# Mutations in a minibinder against a fungal VIT domain-containing protein

The target is a VIT domain-containing protein from Glomeromycetes, and the sequence used may represent a single domain. Its site consists mostly of β-strands, with flanking loops. The starting minibinder pairs two short strands with the target's backbone and lays a helix across the neighbouring side chains.

Target sequence: MSTYGLCFSTEIGINPIPLRNVIIGAKIVDMIAEVTIRQTYKNVERDTIEAFYKFPIYEAAAICEFEVEIDGRKIKGIVKESKEAAKEYTEEVQKGHGAYLLESESEDVFQCSVGNITSGQTVVIKITYVTELKHDSESEKI

Starting binder: ELFIILDLNIPKPSISLLSIVKKFEKFLREVARRREEGEVDDEEVREMLARLTVRLEEEEEQQ

Modelled complex:
């Protein structure tokens, strides 16, 4: 079973970091949506944890932007194929920028290392993706 | 163009990001479907969004 959102590893498995607030904005043009999700998490562990972020990629979705904010410092991720992402991660670390890693998207999951989060620290994640809204009509109505 | 914003506070870690995103995307598809068919105006979209927000907040509280 996969855990999504901001997570950290323990000896037992993957634990979610508590989600405190979600703001979702969407812009719809025709049957295409650009969705931005701003997620606020807090490390409630007594220890510093090493965090990573997972987000599911649906069939018609493409991740466009990824940004992490820790203590008011913003770190922008560049979403690219894995070989280009590895090069840019190395360059950003050499520049002394924040602890993040752009990993290649697997077939169904976007994953990115976020780095160390101290006890009580708040992390804001912003992810932007584009998806088609062509509906599976009549299968589920609200 | 249509702009939609949902703001949800989660005082307890009982609802997952995945659940929220899936329900929001389902909502977006329903809105798009109804607008394409001429079945909804902006006021009705706001009412649909308000109902979604309440359901998500109730789900969190019940967990």
């Amino acid at each position: 079973m996969s855990t999504y959102g901001l997570c950290f590893s323990t000896e037992i498995g993957i634990n979610p970091i508590p989600l405190r607030n979600v703001i979702i904005g969407a812009k719809i043009v025709d049957m295409i949506a650009e969705v931005t999700i701003r997620q606020t998490y807090k490390n409630v562990e007594r220890d510093t944890i090493e965090a990573f972020y997972k987000f599911p990629i649906y069939e018609a979705a493409a991740i466009c932007e990824f940004e992490v904010e820790i203590d008011g410092r913003k770190i922008k991720g560049i979403v690219k194929e894995s070989k280009e992402a590895a090069k840019e991660y190395t360059e950003e670390v050499q520049k002394g920028h924040g602890a993040y890693l752009l990993e290649s998207e697997s077939e169904d999951v976007f994953q990115c290392s976020v780095g160390n989060i101290t006890s009580g620290q708040t992390v804001v994640i912003k992810i932007t993706y584009v998806t088609e809204l062509k509906h599976d009509s009549e299968s589920e109505k609200i | 163009e249509l702009f939609i914003i949902l703001d949800l506070n989660i005082p307890k870690p009982s609802i997952s990001l995945l659940s929220i995103v899936k329900k929001f995307e389902k909502f977006l598809r329903e809105v798009a479907r109804r607008r394409e068919e001429g079945e909804v105006d902006d006021e009705e979209v706001r009412e649909m969004l308000a109902r979604l927000t309440v359901r998500l907040e109730e789900e969190e509280e019940q967990q």

All structures and outcomes here are computed, and none has been confirmed by experiment. Target residues are labelled as such; all others belong to the binder. Each mutant adds several mutations to the best design so far, so their individual effects can only be inferred.

## Ile10 to Val, Leu18 to Val, Ile20 to Gln, Glu36 to Asp

This mutant is predicted to bind more weakly than the starting design. In the second strand, Val10 keeps the backbone hydrogen bond to target Arg20 but loses isoleucine's packing against target Leu19 and Arg20. In the helix, polar Gln20 gives up target Val22. These losses may outweigh gains such as Val18 reaching target Pro56.

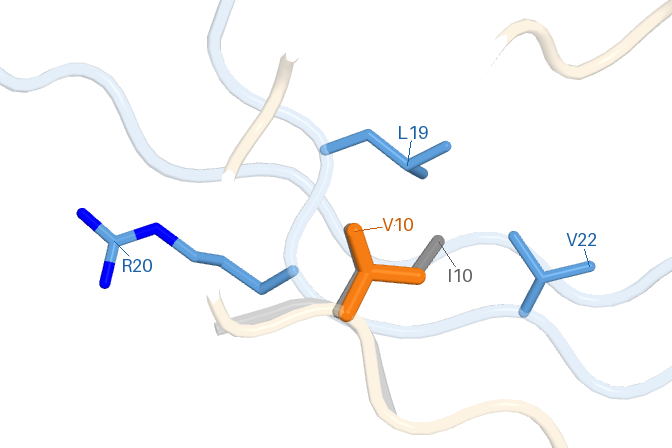
Ile10 to Val, with the old side chain gray, the new one orange, and target Leu19, Arg20 and Val22 blue. The close-ups each come from a single predicted structure, whose polar contacts are dashed; the text counts only contacts that most of the models share.

## Leu2 to Ala, Pro13 to Arg, Val21 to Ala, Phe27 to Tyr

The modelled effect of these mutations is to reduce binding greatly. Leu2 originally rests against target Ile28, and Val21 against target Phe55. Alanine offers less nonpolar surface at both places, but the mutant cannot be placed reliably, so this explanation is tentative.

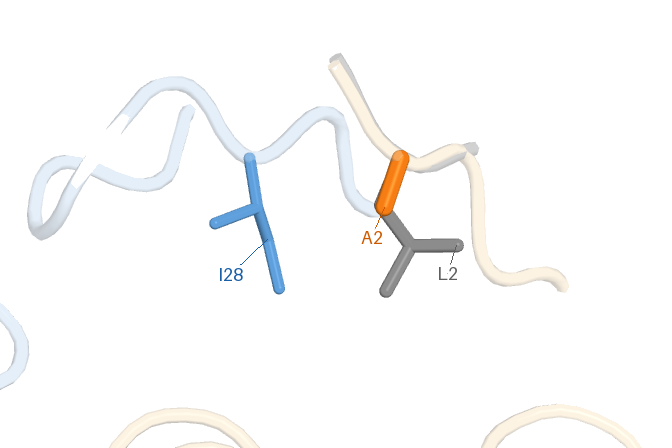
Leu2 to Ala beside target Ile28.

## Leu8 to Gln, Asn9 to Glu, Ile10 to Lys

According to the prediction, these mutations make the binder worse at holding the target. The second strand keeps its backbone pairing, but Glu9 loses the hydrogen bond to target Asn21, and Lys10 lacks isoleucine's packing. Side chains therefore seem to matter even where the backbone stays paired.

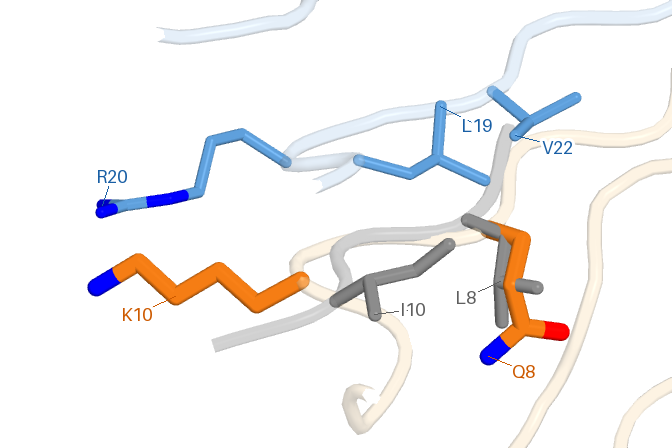
Ile10 to Lys and Leu8 to Gln, with target Leu19, Arg20 and Val22.

## Phe3 to Ser, Leu8 to Gln, Ile10 to Gly, Lys26 to Arg

This binder is expected to bind less tightly than the starting design. Ser3 only grazes target Lys27, against which the phenyl ring lay, and Glu1 loses its salt bridge to that lysine. Gly10 gives up both packing and backbone pairing, consistent with glycine's poor strand propensity.

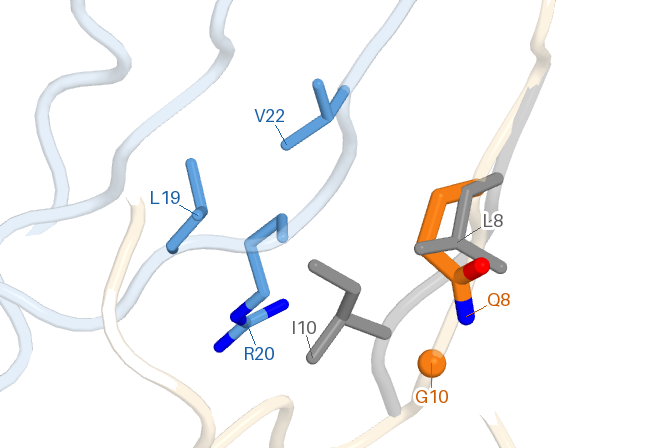
Leu8 to Gln and Ile10 to Gly, with target Leu19, Arg20 and Val22.

## Ile4 to Ser, Asn9 to His, Pro11 to Arg, Leu17 to Phe

Together these mutations reduce predicted binding. In the helix, Phe17 keeps leucine's contact with target Gln39 and adds target Gly5, Leu19, Ile37 and Phe55. However, Ser4 loses the backbone bond to target Ala26, and His9 the hydrogen bond to target Asn21. Broader helix packing may not compensate for loosened strands.

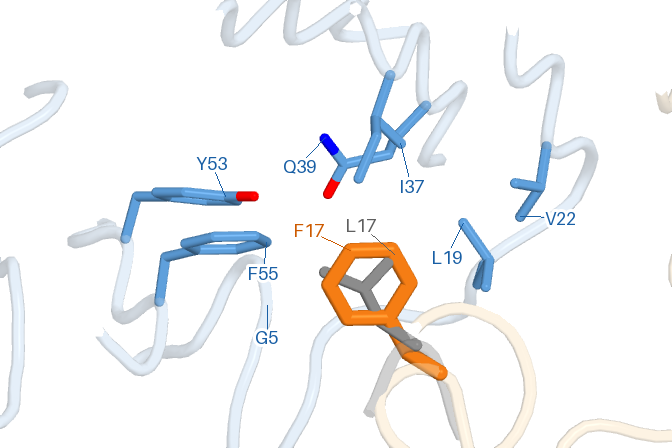
Leu17 to Phe among target Gly5, Leu19, Ile37, Gln39 and Phe55.

## Leu17 to Arg, Val21 to Ala, Glu30 to Val

In the prediction, this set weakens the binder's hold. Arg17 leaves target Gln39, Ala21 scarcely reaches target Phe55, and Glu25 loses target Tyr129. Although Val30 finds target Ile142 and the loop before the helix gains contacts, a charge and a shortened side chain probably suit this largely nonpolar face poorly.

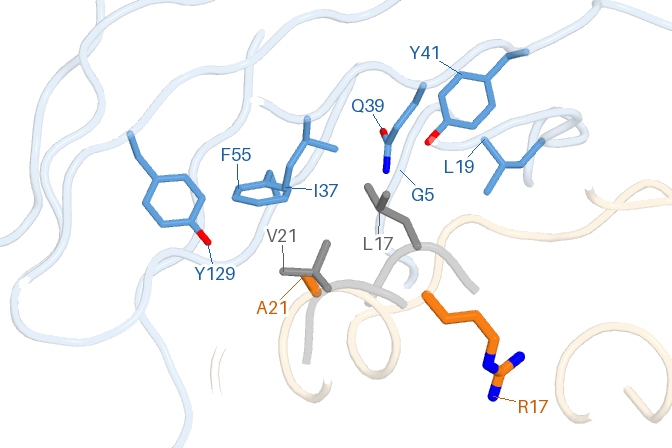
Leu17 to Arg and Val21 to Ala, with target Gln39, Phe55 and Tyr129.

## Leu17 to His, Lys26 to Tyr, Glu30 to Asp, Ala32 to Arg

This mutant is computed to bind far more weakly than the starting design. His17 exchanges target Gln39 for target Leu19, and nearby Ile20 loses target Val22. Arg32 gains a hydrogen bond to target His135 but forfeits alanine's contact with target Leu133. Polar replacements may thus disturb helix packing in separate places.

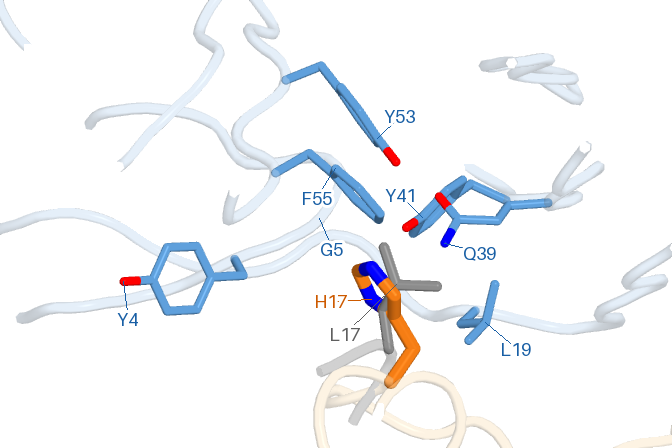
Leu17 to His near target Leu19, Gln39 and Phe55.

## Leu6 to Val, Ile10 to Met, Arg33 to Ser

The computed effect is reduced binding, and the starting design remains the best so far. Val6 and Met10 preserve their backbone bonds. Met10 shifts its packing from target Arg20 to target Val22, which Ile20 no longer contacts, suggesting that the two side chains compete for space.

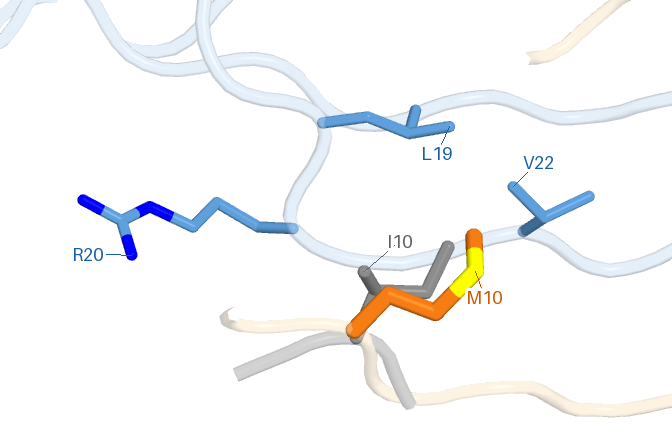
Ile10 to Met, with target Leu19, Arg20 and Val22.

## Glu1 to Asp, Ile15 to Leu, Leu18 to Met

According to the prediction, these mutations make the binder better at holding the target, and all three are carried forward. Asp1 retains the salt bridge to target Lys27, and Leu15 in the loop still only brushes target Leu19. Met18 keeps leucine's contact with target Tyr4 and extends to target Phe55 and Pro56. Its long, flexible side chain suits aromatic surfaces and is the likeliest contributor, though it is not tested alone.

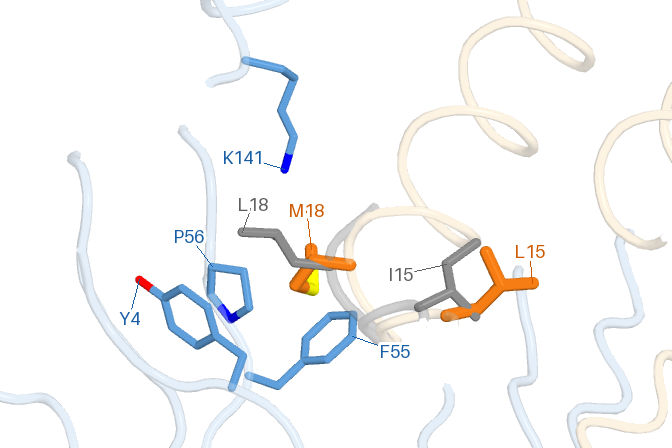
Leu18 to Met and Ile15 to Leu, with target Tyr4, Phe55 and Pro56.

## Asp1 to Glu, Leu17 to Glu, Glu25 to Lys, Arg29 to Tyr

This mutant is predicted to bind much more weakly than the best design so far. Glu17 forms hydrogen bonds to target Gly5, Gln39 and Tyr53, but these may not repay the cost of stripping water from its charge. Tyr29 broadens its packing, while Lys25 loses the hydrogen bond to target Tyr129 and Met18 leaves target Phe55.

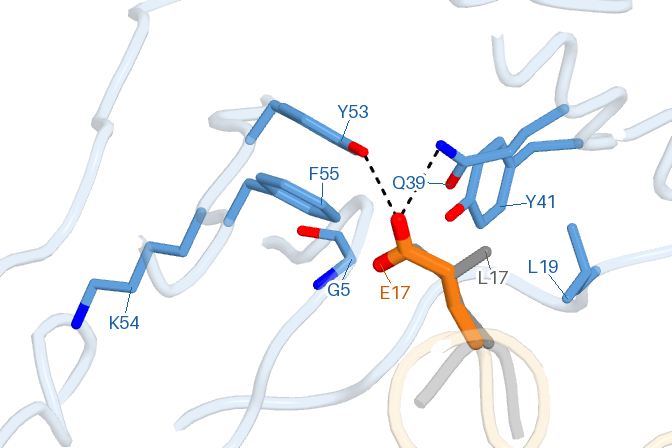
Leu17 to Glu, with target Gly5, Gln39, Tyr53 and Phe55.

## Leu2 to Ala, Leu6 to Glu, Lys22 to Arg, Arg35 to Ile

The modelled effect is to improve binding over the best design so far, and all four mutations are carried forward. In the helix, Arg22 donates a hydrogen bond to target Tyr58, where lysine had no stable partner. Nonpolar Ile35 settles against target Ile28, which arginine hardly reached.

The strands also change register. Ala2 and Glu6 give up their backbone bonds to target Ile28 and Ile24, which now pair with Phe3 and Leu8, while Ile5 replaces Ile4 opposite target Ala26. The gain could come from the helix, the new pairing or both.

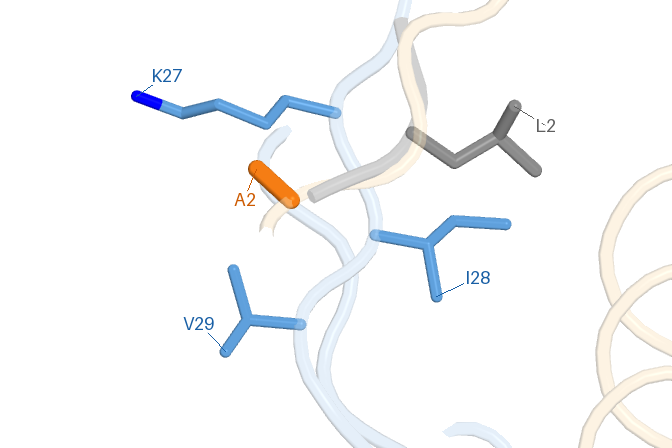
Leu2 to Ala near target Lys27, Ile28 and Val29, with the old binder laid onto the new pose.

## Phe3 to Met, Leu17 to His, Glu25 to Leu, Ala32 to Ser

The prediction makes this binder far worse at holding the target. No dependable pose emerges, so contacts cannot explain the result. Leu25 cannot reproduce glutamate's hydrogen bond to target Tyr129, and His17 and Ser32 put polar groups at packing positions, any of which might contribute.

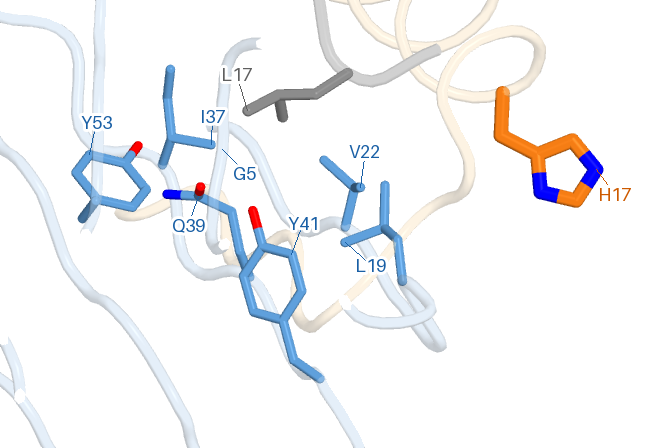
Leu17 to His near target Leu19, Ile37 and Gln39, with the mutant laid onto the earlier design's pose.

## Phe3 to Val, Asp7 to Thr, Phe24 to Thr, Ala32 to Tyr

This mutant is expected to bind far more weakly than the best design so far. From the middle of the helix, Phe24 covers target Ile24, Gly25, Ala26 and Val35, whereas Thr24 reaches only the first. Tyr32 adds target Asp30, but uncovering the nonpolar patch plausibly matters more.

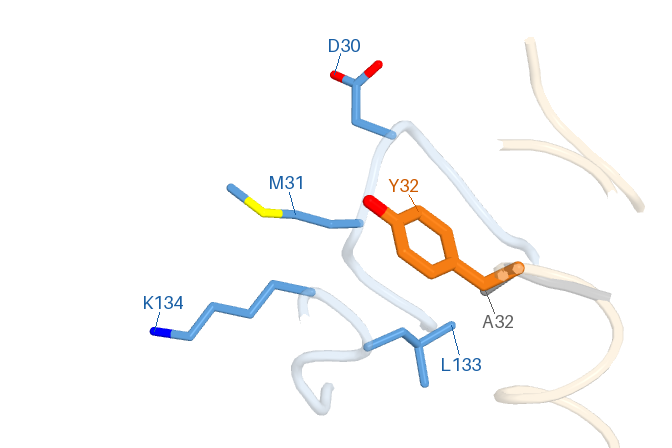
Ala32 to Tyr, with target Asp30, Met31, Leu133 and Lys134.

## Glu6 to Val, Leu8 to Gln, Ser19 to Glu

These mutations sharply reduce computed binding. The first strand slips again, pairing Val6 with target Ala26 and Ile4 with target Ile28. Gln8 keeps its backbone bond, and position 19 still has no lasting contact. The new register may be less favorable, but the contacts do not explain so large a drop.

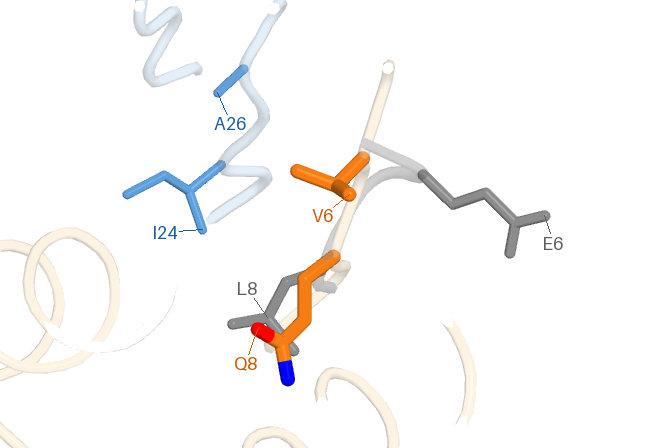
Leu8 to Gln and Glu6 to Val, with target Ile24 and Ala26.

## Ile4 to Tyr, Asp7 to His, Phe24 to Val, Glu25 to Asp

As modelled, this set leaves the binder much worse at holding the target. Tyr4 and His7 keep their predecessors' contacts. Val24 retains only target Ile24, and the shorter Asp25 lies against target Tyr58 instead of bonding to target Tyr129. Both helix positions appear to need their original reach.

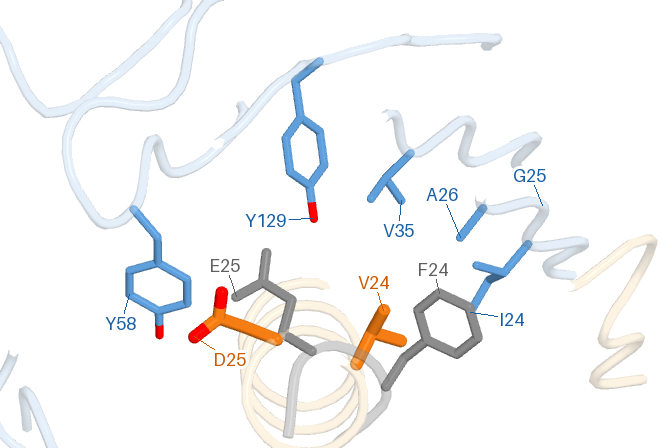
Phe24 to Val and Glu25 to Asp, with target Ile24, Ala26, Val35, Tyr58 and Tyr129.

## Ile5 to Glu, Asn9 to Tyr, Val21 to Ile, Phe24 to Tyr

This binder is predicted to bind far less tightly than the best design so far. The pose shifts and much of the strand contact disappears, with Glu5 leaving target Ala26 and Ile28, and Tyr9 leaving target Asn21 and Ile23. Ile21 adds target Phe55, while Tyr24 bonds to the backbone of target Ala26 but loses target Val35. The new charge or that hydroxyl could be unseating the first strand.

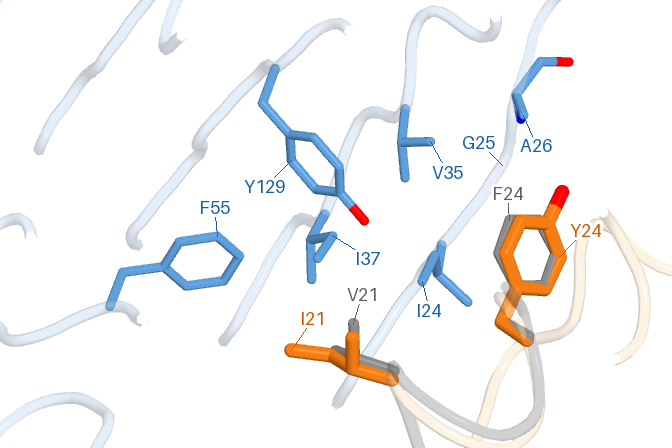
Phe24 to Tyr and Val21 to Ile, with target Ala26, Val35, Ile37 and Phe55.

## Phe3 to Leu, Ile20 to Leu, Phe24 to Pro

The predicted effect is a large reduction in binding, with no trustworthy pose to inspect. The leucines are conservative replacements at positions that met target Ile28 and Val22. Proline is the likelier cause, since it removes the aromatic ring and tends to break helices.

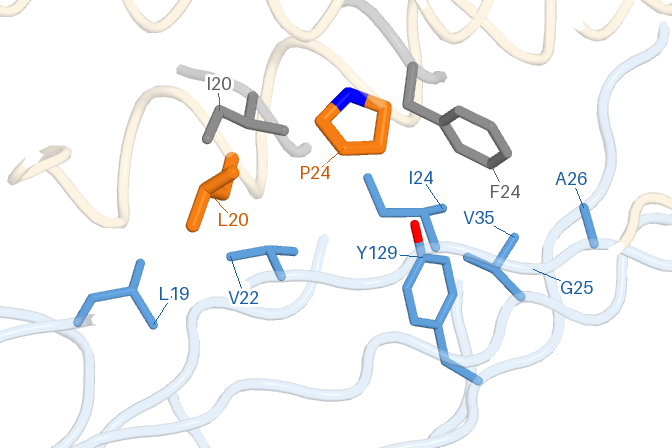
Phe24 to Pro and Ile20 to Leu, with target Val22, Ile24, Ala26 and Val35.

## The final design and what the target favors

The best design overall carries Glu1 to Asp, Leu2 to Ala, Leu6 to Glu, Ile15 to Leu, Leu18 to Met, Lys22 to Arg and Arg35 to Ile. It is predicted to bind far better than the starting design, through a confidently modelled interface.

Final binder: DAFIIEDLNIPKPSLSLMSIVRKFEKFLREVARRIEEGEVDDEEVREMLARLTVRLEEEEEQQ

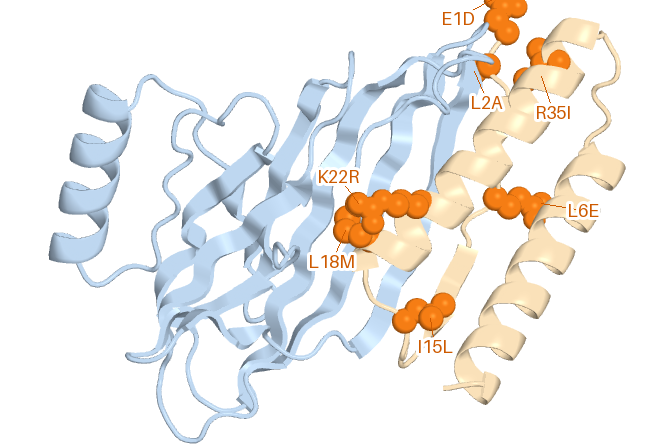
The final complex, with the target pale blue, the binder pale orange and side chains that differ from the start as orange spheres.

The predictions favor a binder that extends the target's sheet, with the backbones of Phe3, Ile5, Leu8, Ile10 and Lys12 bonded to target Ile28, Ala26, Ile24, Val22 and Arg20, respectively. The preferred design keeps nonpolar side chains at the first four positions, along with Asn9 for its hydrogen bond to target Asn21.

On the helix, they favor a continuous nonpolar face. Phenylalanine at position 24 covers the patch around target Gly25, leucine at 17 meets target Gln39, and flexible methionine at 18 reaches target Tyr4, Phe55 and Pro56. Aliphatic residues at 20, 21, 28, 31, 32 and 35 complete the face, and the long polar side chains of Arg22 and Glu25 bond to target Tyr58 and Tyr129.

The predictions disfavor mutants with polar or charged residues at 17, any tested replacement of Phe24 or Glu25, or small or polar substitutes for the strands' nonpolar residues, although each was examined only alongside other mutations. They also caution against gaining new contacts at the expense of this core.